User: Here is the target, a cupin type-2 domain-containing protein from Debaryomycetaceae: MMKFVEHKSHNLAPPKRYISGFDNQGRSIINELIDPDIKWTDVSNDSNEHSGQFSLVYATKGFPIDISESNDINFYKKSLQNGVSITIPGGSVMRVVDMAPGSTSPMHRTTSIDYGIVLQGQVEAIMDSGDSVLLNKDDIFVQRGTMHAWRNTSATDYARMIYILISSKPLEVDGKALREDLGGVNGVPRNE

And here is the starting nanobody: QVQLQESGGGLVQAGGSLRLSCAASGSTSSIFSAGWYRQAPGKQRELVAVIAPRNTYYADSVKGRFTISRDNAKNTVYLQMDSLRPEDTAVYYCNAFPAYSKTSTYWGQGTQVTVSS

Predicted starting complex, target first:
């Protein structure tokens, strides 16, 4: 399902991701079973315009998270093999996103709380009302199941976000649940 | 289709002022956010300033000298440039995100600003 590609951001080195673990005696170690080099997939819009790249850097299902017998790590490995949507119902996703120069994502919504942090560059968070805010490096945006788009304001450089997306109940408006709607986002499956 | 037209460029002595305008026309939806970019000879296009409904951004090189603003009734974005320096010499481009657009931002064709010493 996932088609891993080379990292394309000319101005950004790919980050490393490390995972902790346990030795045979239950002491804390750095886990060596998952490669710190993160894997990238391409994303595009309905017009096949390159929007950037995603990297799924962790994924869990269920709360509280079950870390016994490496169940969380095994779920993450399976998620890499099968692919996941932007969110996992009843679970969590940690994703690094490199946004191509001058790109704007399609409007989309997930049923989640998303903690978004700008790691590099400047990104605009745009609400479907037309309201928006500019986020500089280190700024934080908490997405609460809102219909939104992301714009990279640089004409030449990739921007980088990290997101932690935690499944939520859909909000009801006028008796209707506001459910997942990924719009024209291509490169990830839908949850249905 | 949205069309953007920049105006207000020209030749000015160092220390002088210019006001750039970027007017939107065509399928005239409101422009909620817009930016000014510039490209000097031999350099890449760089961000100068961005205006969005909730805040603005200025590149460090222009903070305190340039002011971005907009007039929603006229679908026009402005860049007031004060205390101009020779290194501000460039073609200035307007870029705008039209309200409810699902695809891409739009670019103007550019206006030349030349600051003589």
């Amino acid at each position: 399902m996932m088609k891993f590609v080379e990292h394309k951001s000319h101005n950004l080195a790919p980050p490393k991701r490390y995972i902790s673990g346990f030795d045979n005696q239950g002491r804390s170690i750095i886990n060596e079973l998952i490669d710190p080099d993160i894997k990238w997939t391409d994303v595009s819009n309905d017009s096949n315009e390159h929007s950037g790249q995603f990297s799924l850097v962790y994924a869990t299902k269920g709360f509280p998270i079950d870390i016994s017998e490496s169940n969380d790590i095994n779920f993450y490995k399976k998620s890499l093999q099968n692919g996941v949507s932007i969110t996992i119902p009843g679970g969590s996703v940690m994703r690094v996103v490199d946004m191509a120069p001058g790109s704007t994502s399609p409007m989309h919504r997930t049923t989640s709380i998303d903690y978004g942090i700008v790691l590099q560059g400047q990104v605009e968070a745009i609400m479907d009302s037309g309201d928006s805010v500019l986020l500089n490096k280190d700024d934080i945006f908490v997405q609460r199941g809102t219909m939104h788009a992301w714009r990279n304001t640089s004409a030449t450089d990739y921007a980088r976000m990290i997101y932690i997306l935690i499944s939520s109940k859909p909000l009801e408006v006028d008796g209707k649940a506001l459910r997942e709607d990924l719009g024209g986002v291509n490169g990830v499956p839908r949850n249905e | 289709q949205v069309q953007l037209q920049e105006s207000g460029g020209g030749l000015v002595q160092a220390g002088g002022s210019l006001r750039l305008s970027c007017a939107a026309s065509g399928s005239t939806s409101s422009i909620f956010s817009a930016g000014w970019y510039r490209q000097a000879p031999g350099k890449q296009r760089e961000l100068v300033a961005v205006i969005a409904p909730r805040n603005t951004y200025y590149a460090d090189s222009v903070k305190g000298r340039f002011t971005i603003s907009r007039d929603n009734a006229k679908n026009t974005v402005y860049l007031q440039m004060d205390s101009l320096r020779p290194e501000d010499t460039a073609v200035y481009y307007c870029n705008a995100f039209p309200a409810y657009s699902k695809t891409s931002t739009y670019w103007g064709q550019g206006t030349q600003v030349t600051v003589s010493s």

Where do they meet?

Advisor: Mainly along the target's strands and loops from Gln122 to Leu134, with Thr104 and the stretch from Arg151 to Thr156. All three nanobody CDRs and some framework residues take part. Numbering is sequential along each chain, with no antibody scheme. All structures and binding outcomes here are computed estimates, and none has been measured.

User: How is binding affected by R54L?

Advisor: Very negatively, the predictions say. The binder's Arg54, in CDR2, forms a salt bridge with target Asp131 and a backbone hydrogen bond with Ser132. Leucine cannot pair with a charge, which may be why this design has no reliable docked position. The starting sequence remains the baseline.

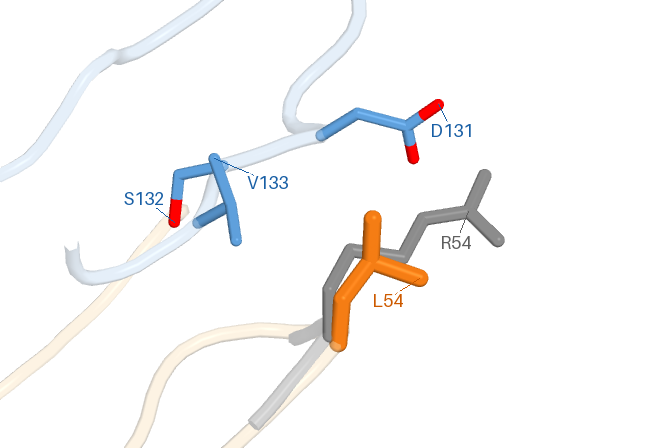
R54L beside target Asp131, Ser132 and Val133, with the old side chain gray, the new one orange and target residues blue. Only one of the repeated predictions is pictured each time, with dashes for its possible hydrogen bonds; the text follows the consensus of the predictions, so the two can differ.

User: Can you tell me whether binding gets worse or better with P53S+N55M+Y100R+S104E?

Advisor: Much worse, by prediction. In the baseline, binder Pro53 rests against target Asp131 and Ser132, Asn55 hydrogen-bonds to the Leu134 backbone, and Tyr100 meets Ser129; binder Ser104 has no lasting contact. The variant cannot be placed confidently, and no single substitution can be blamed.

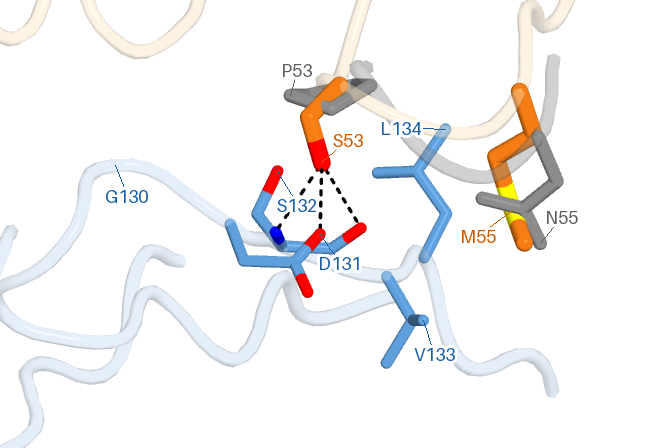
P53S and N55M along target Gly130 to Leu134.

User: Is binding worse or better with A34Q+P53G+R54W+F97S?

Advisor: Far worse in the model, again without a trustworthy docking. Binder Ala34 only grazes target Arg151, but the other substitutions remove Pro53, Arg54's charge, and the Phe97 ring that lies against target Thr104 and Ile126. Any of these could matter.

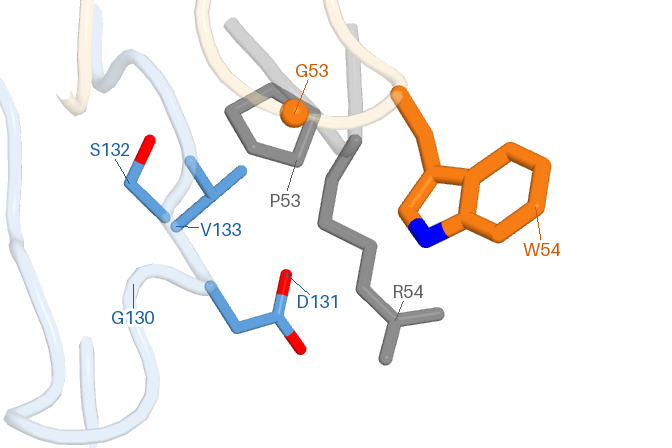
R54W and P53G near target Asp131 and Ser132, with the variant laid onto the earlier design's pose.

User: What does F32A+F97Y do to binding?

Advisor: It improves predicted binding, and this becomes the baseline. The binder's Ala32, in CDR1, still meets target Gly130, while Tyr97, in CDR3, keeps a ring against Thr104 and Ile126. With the same partners as before, the contacts don't explain the gain or show which substitution supplies it.

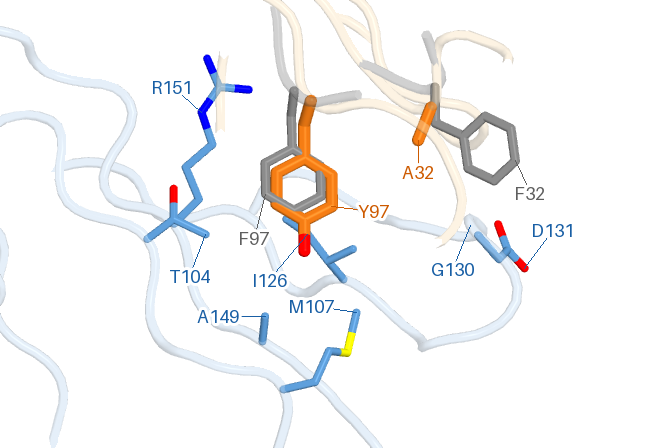
F97Y and F32A with target Thr104, Ile126 and Gly130.

User: Does binding get worse or better with Y97F+Y100G+S101I+T103V?

Advisor: Worse, the model suggests. Binder Phe97 adds contact with target Arg151, Ile101 settles against Met107, and Val103 against Thr104 and Met107. However, Gly100 loses Tyr100's hydrogen bond to the target's Ser129 backbone. That loss, or a floppier loop, may outweigh the extra packing.

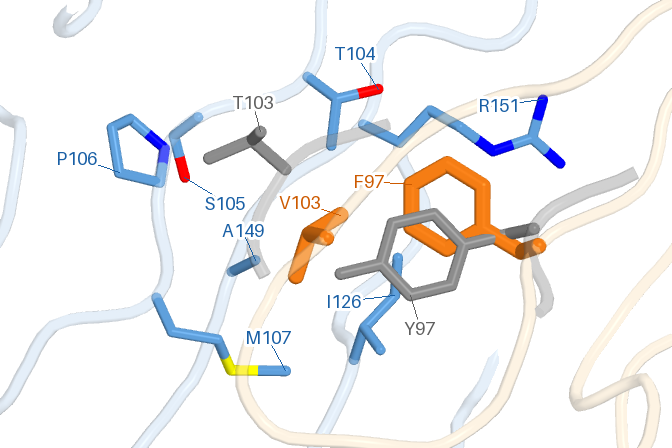
Y97F and T103V near target Thr104, Met107, Ile126 and Arg151.

User: Is it worse or better with P53S alone?

Advisor: Better, as predicted, so it joins the baseline. Binder Pro53 merely leans on target Asp131 and Ser132, whereas Ser53 hydrogen-bonds to both. Serine offers a hydroxyl and a backbone NH that proline lacks, which probably suits this strand. Binder Ala32 and Ala52 also gain contact with Ser132, though Arg54 loses some packing. The earlier setback involving P53S therefore likely comes from its companions.

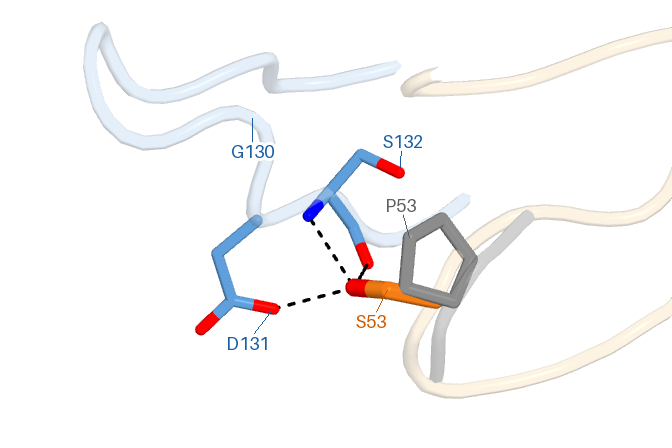
P53S beside target Gly130, Asp131 and Ser132.

User: How is binding affected by Y97A?

Advisor: Predicted binding falls sharply. The binder's Tyr97 covers target Thr104, Met107 and Ile126, while alanine only brushes Ile126. This largely nonpolar patch seems to need a broad side chain.

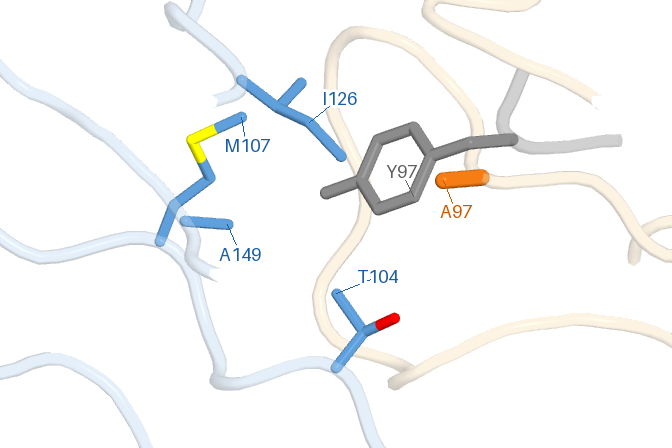
Y97A facing target Thr104, Met107, Ile126 and Ala149.

User: Can you tell me which way binding goes with R54K+Y57T+Y97H+S101D?

Advisor: Far down, in the predictions. Binder Lys54 keeps the salt bridge to target Asp131, and Thr57 gains a hydrogen bond to Gln122. His97 no longer reaches target Met107, and Asp101 loses serine's faint contact there. The smaller, more polar ring may contribute, but these modest shifts don't account for so large a drop.

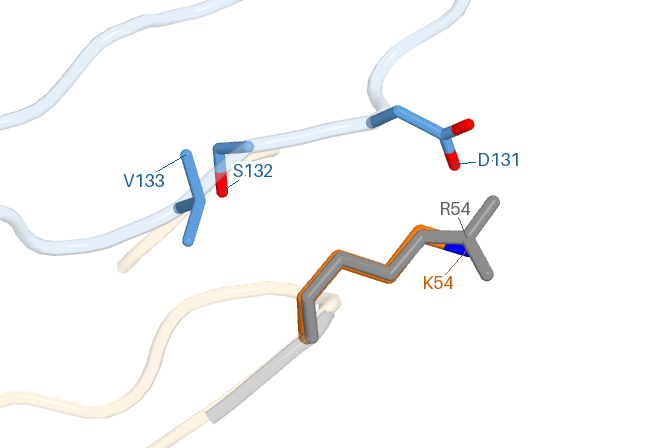
R54K beside target Asp131, Ser132 and Val133.

User: Is binding worse or better with N95D+Y100D+S101R?

Advisor: Worse, as modelled. Binder Asp95 turns a hydrogen bond with target Arg151 into a salt bridge. Yet Asp100 and Arg101 lose their predecessors' light contacts with target Asp128 and Met107, and binder Tyr97 slips off Met107. The new charge pair apparently cannot offset the other changes.

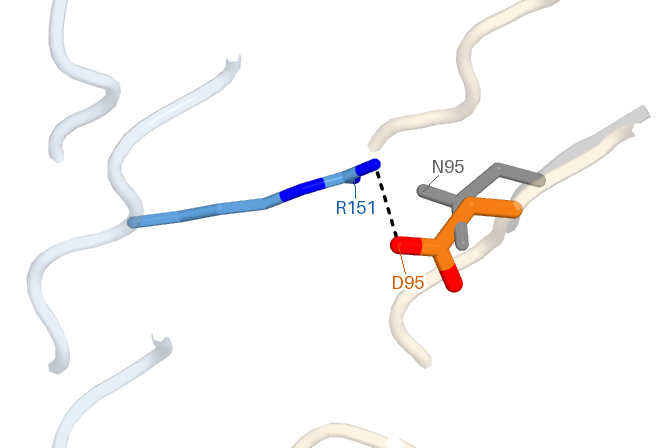
N95D next to target Arg151.

User: What effect does N55I have?

Advisor: A strongly negative one, by prediction, leaving no dependable binding arrangement. The binder's Asn55 lies against target Leu134 and hydrogen-bonds to its backbone. Isoleucine's side chain cannot make that bond, nor can the methionine tried earlier readily replace it, so the amide probably matters.

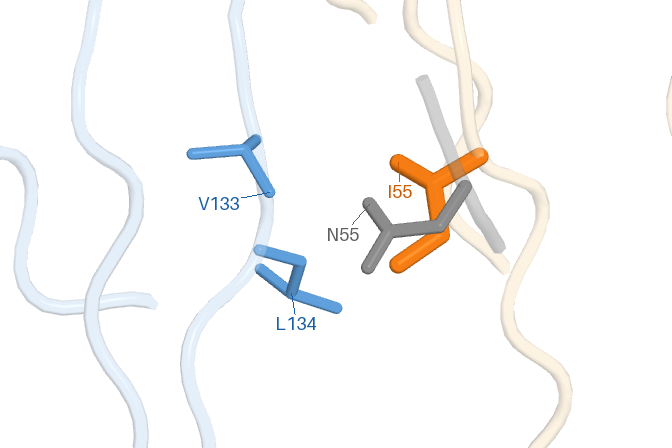
N55I beside target Val133 and Leu134.

User: Does binding get worse or better with R54H+Y57K+S101G+K102Q?

Advisor: Worse, according to the model. Binder His54 holds target Asp131 by a hydrogen bond instead of a salt bridge, and Lys57 stays against Gln122. Gly101 loses touch with target Met107, and Gln102 gives up a backbone hydrogen bond to it. Both loops may be loosened, although binder Ser53 gains contact with target Ser132.

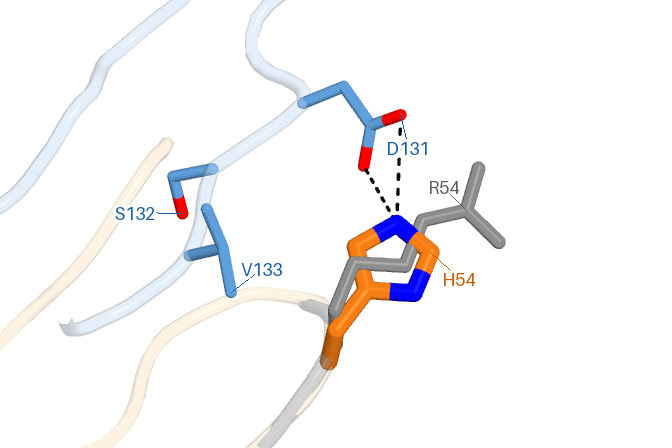
R54H with target Asp131, Ser132 and Val133.

User: Is it worse or better with S29I+P98I+A99L?

Advisor: Better in the predictions, making this the baseline. None of the original residues holds steady contact with the target, and neither do Ile29 or Ile98. Binder Leu99, however, reaches target Gly130, whose lack of a side chain leaves room to pack. That is a plausible contribution, though changes in loop shape could also help.

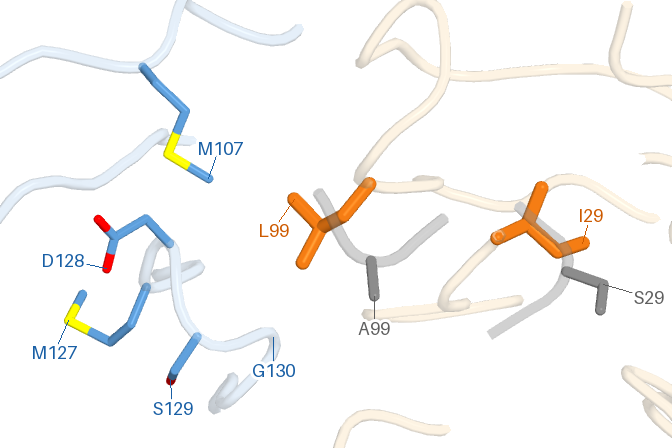
A99L and S29I, with target Met107 and Met127 to Gly130.

User: How is binding affected by T105S?

Advisor: Hardly at all, as computed, so the baseline stands. Binder Thr105 hydrogen-bonds to target Thr104, which serine only skims. Meanwhile, binder Leu47 gains packing with target Thr153, and Ser53 with Asp131, perhaps compensating.

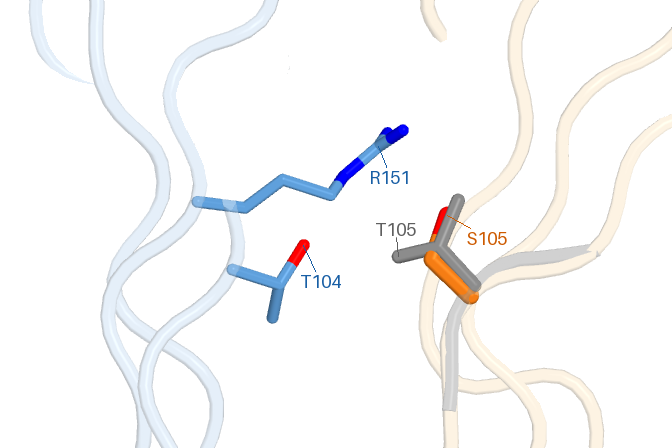
T105S near target Thr104 and Arg151.

User: Can you tell me whether binding gets worse or better with S33D?

Advisor: Much worse, the model indicates. The binder's Ser33, in CDR1, hydrogen-bonds to both target Glu124 and Arg151. Aspartate gains a salt bridge with Arg151 but puts its negative charge beside Glu124. Repulsion probably dominates, whereas a neutral hydroxyl can serve both partners.

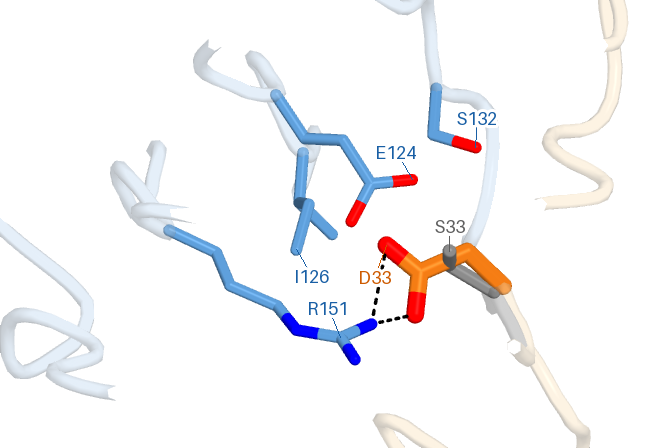
S33D with target Glu124, Ile126 and Arg151.

User: Is binding worse or better with S53K+R54S+T56L+L99I?

Advisor: It is predicted to be worse. Binder Lys53 loses serine's hydrogen bond to target Asp131 and some bonding to Ser132, while Ser54 gives up the Asp131 salt bridge. Leu56, like threonine, scarcely meets target Leu134, and Ile99 only grazes Gly130 and its neighbors. Moving the positive charge along the loop seems not to make up for these losses.

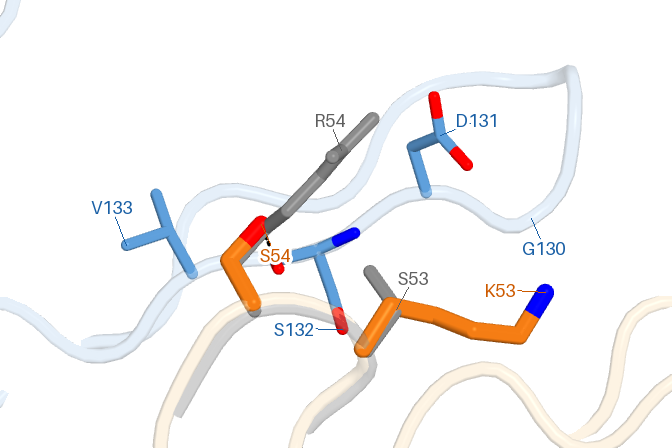
S53K and R54S along target Gly130 to Val133.

User: What does S33T+A52T+S101T+T105S do to binding?

Advisor: Predicted binding improves, and these substitutions are kept. Binder Thr33 retains the hydrogen bonds to target Glu124 and Arg151 and adds packing against Glu124 and Ile126. Thr52 adds a hydrogen bond to the target's Ser132 backbone, though binder Ser53 loses one there. Ser105 bonds to target Arg151 instead of Thr104, and position 101 still has no steady partner. Binder Tyr97 also extends to target Ala149 and Arg151. Since T105S alone changes little, the threonines at 33 and 52 are plausible contributors, but neither is tested separately.

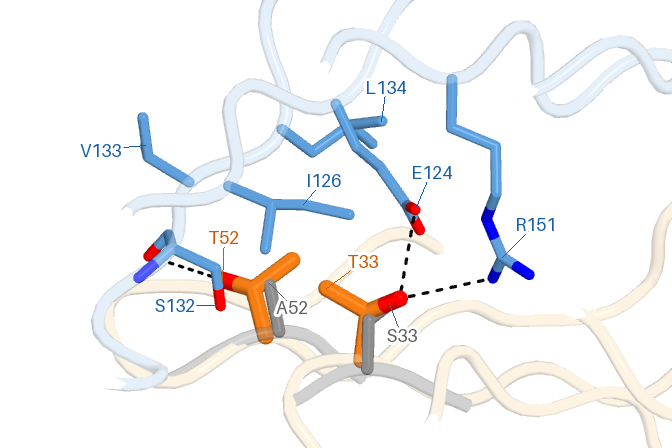
A52T and S33T with target Glu124, Ile126, Ser132, Leu134 and Arg151.

User: Which design is best overall?

Advisor: That last one, with a confidently modelled interface and far better predicted binding than the start. It carries S29I+F32A+S33T+A52T+P53S+F97Y+P98I+A99L+S101T+T105S.

Its sequence is: QVQLQESGGGLVQAGGSLRLSCAASGSTISIATAGWYRQAPGKQRELVAVITSRNTYYADSVKGRFTISRDNAKNTVYLQMDSLRPEDTAVYYCNAYILYTKTSSYWGQGTQVTVSS

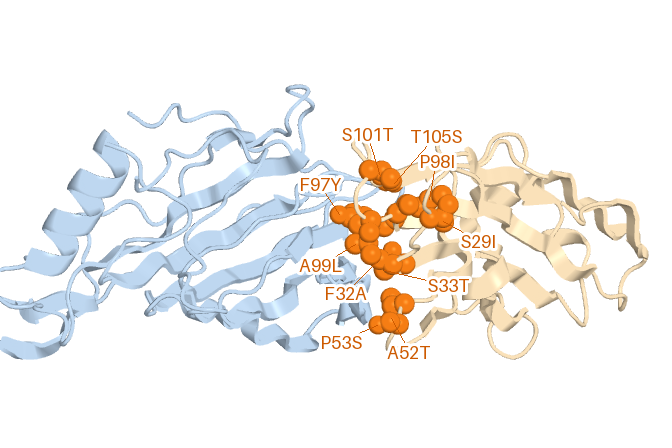
The whole final complex, with the target pale blue, the binder pale orange and side chains that differ from the start as orange spheres.

User: What does this target want from a binder?

Advisor: The predictions favor a CDR2 that hydrogen-bonds along the target's Asp131 to Leu134 strand: serine at binder position 53, arginine at 54 and asparagine at 55, with threonine fitting at 52. Every design replacing Arg54 or Asn55 fares worse, even one keeping the salt bridge, though only R54L and N55I are isolated.

At binder position 33, they favor a small neutral hydroxyl between target Glu124 and Arg151. At 97, they favor a large aromatic ring, tyrosine in the best design, over target Thr104, Met107 and Ile126. Binder Ala32 and Leu99 fit near target Gly130, although each arrives with other substitutions, and 105 accepts serine or threonine. The framework's Tyr37, Gln44 and Arg45 meet target Thr153 to Thr156 but are never varied.

The predictions argue against a negative charge beside target Glu124, a tiny side chain at binder 97, and aliphatic replacements at 54 or 55. An added salt bridge to target Arg151 is not enough to improve either design that gains one.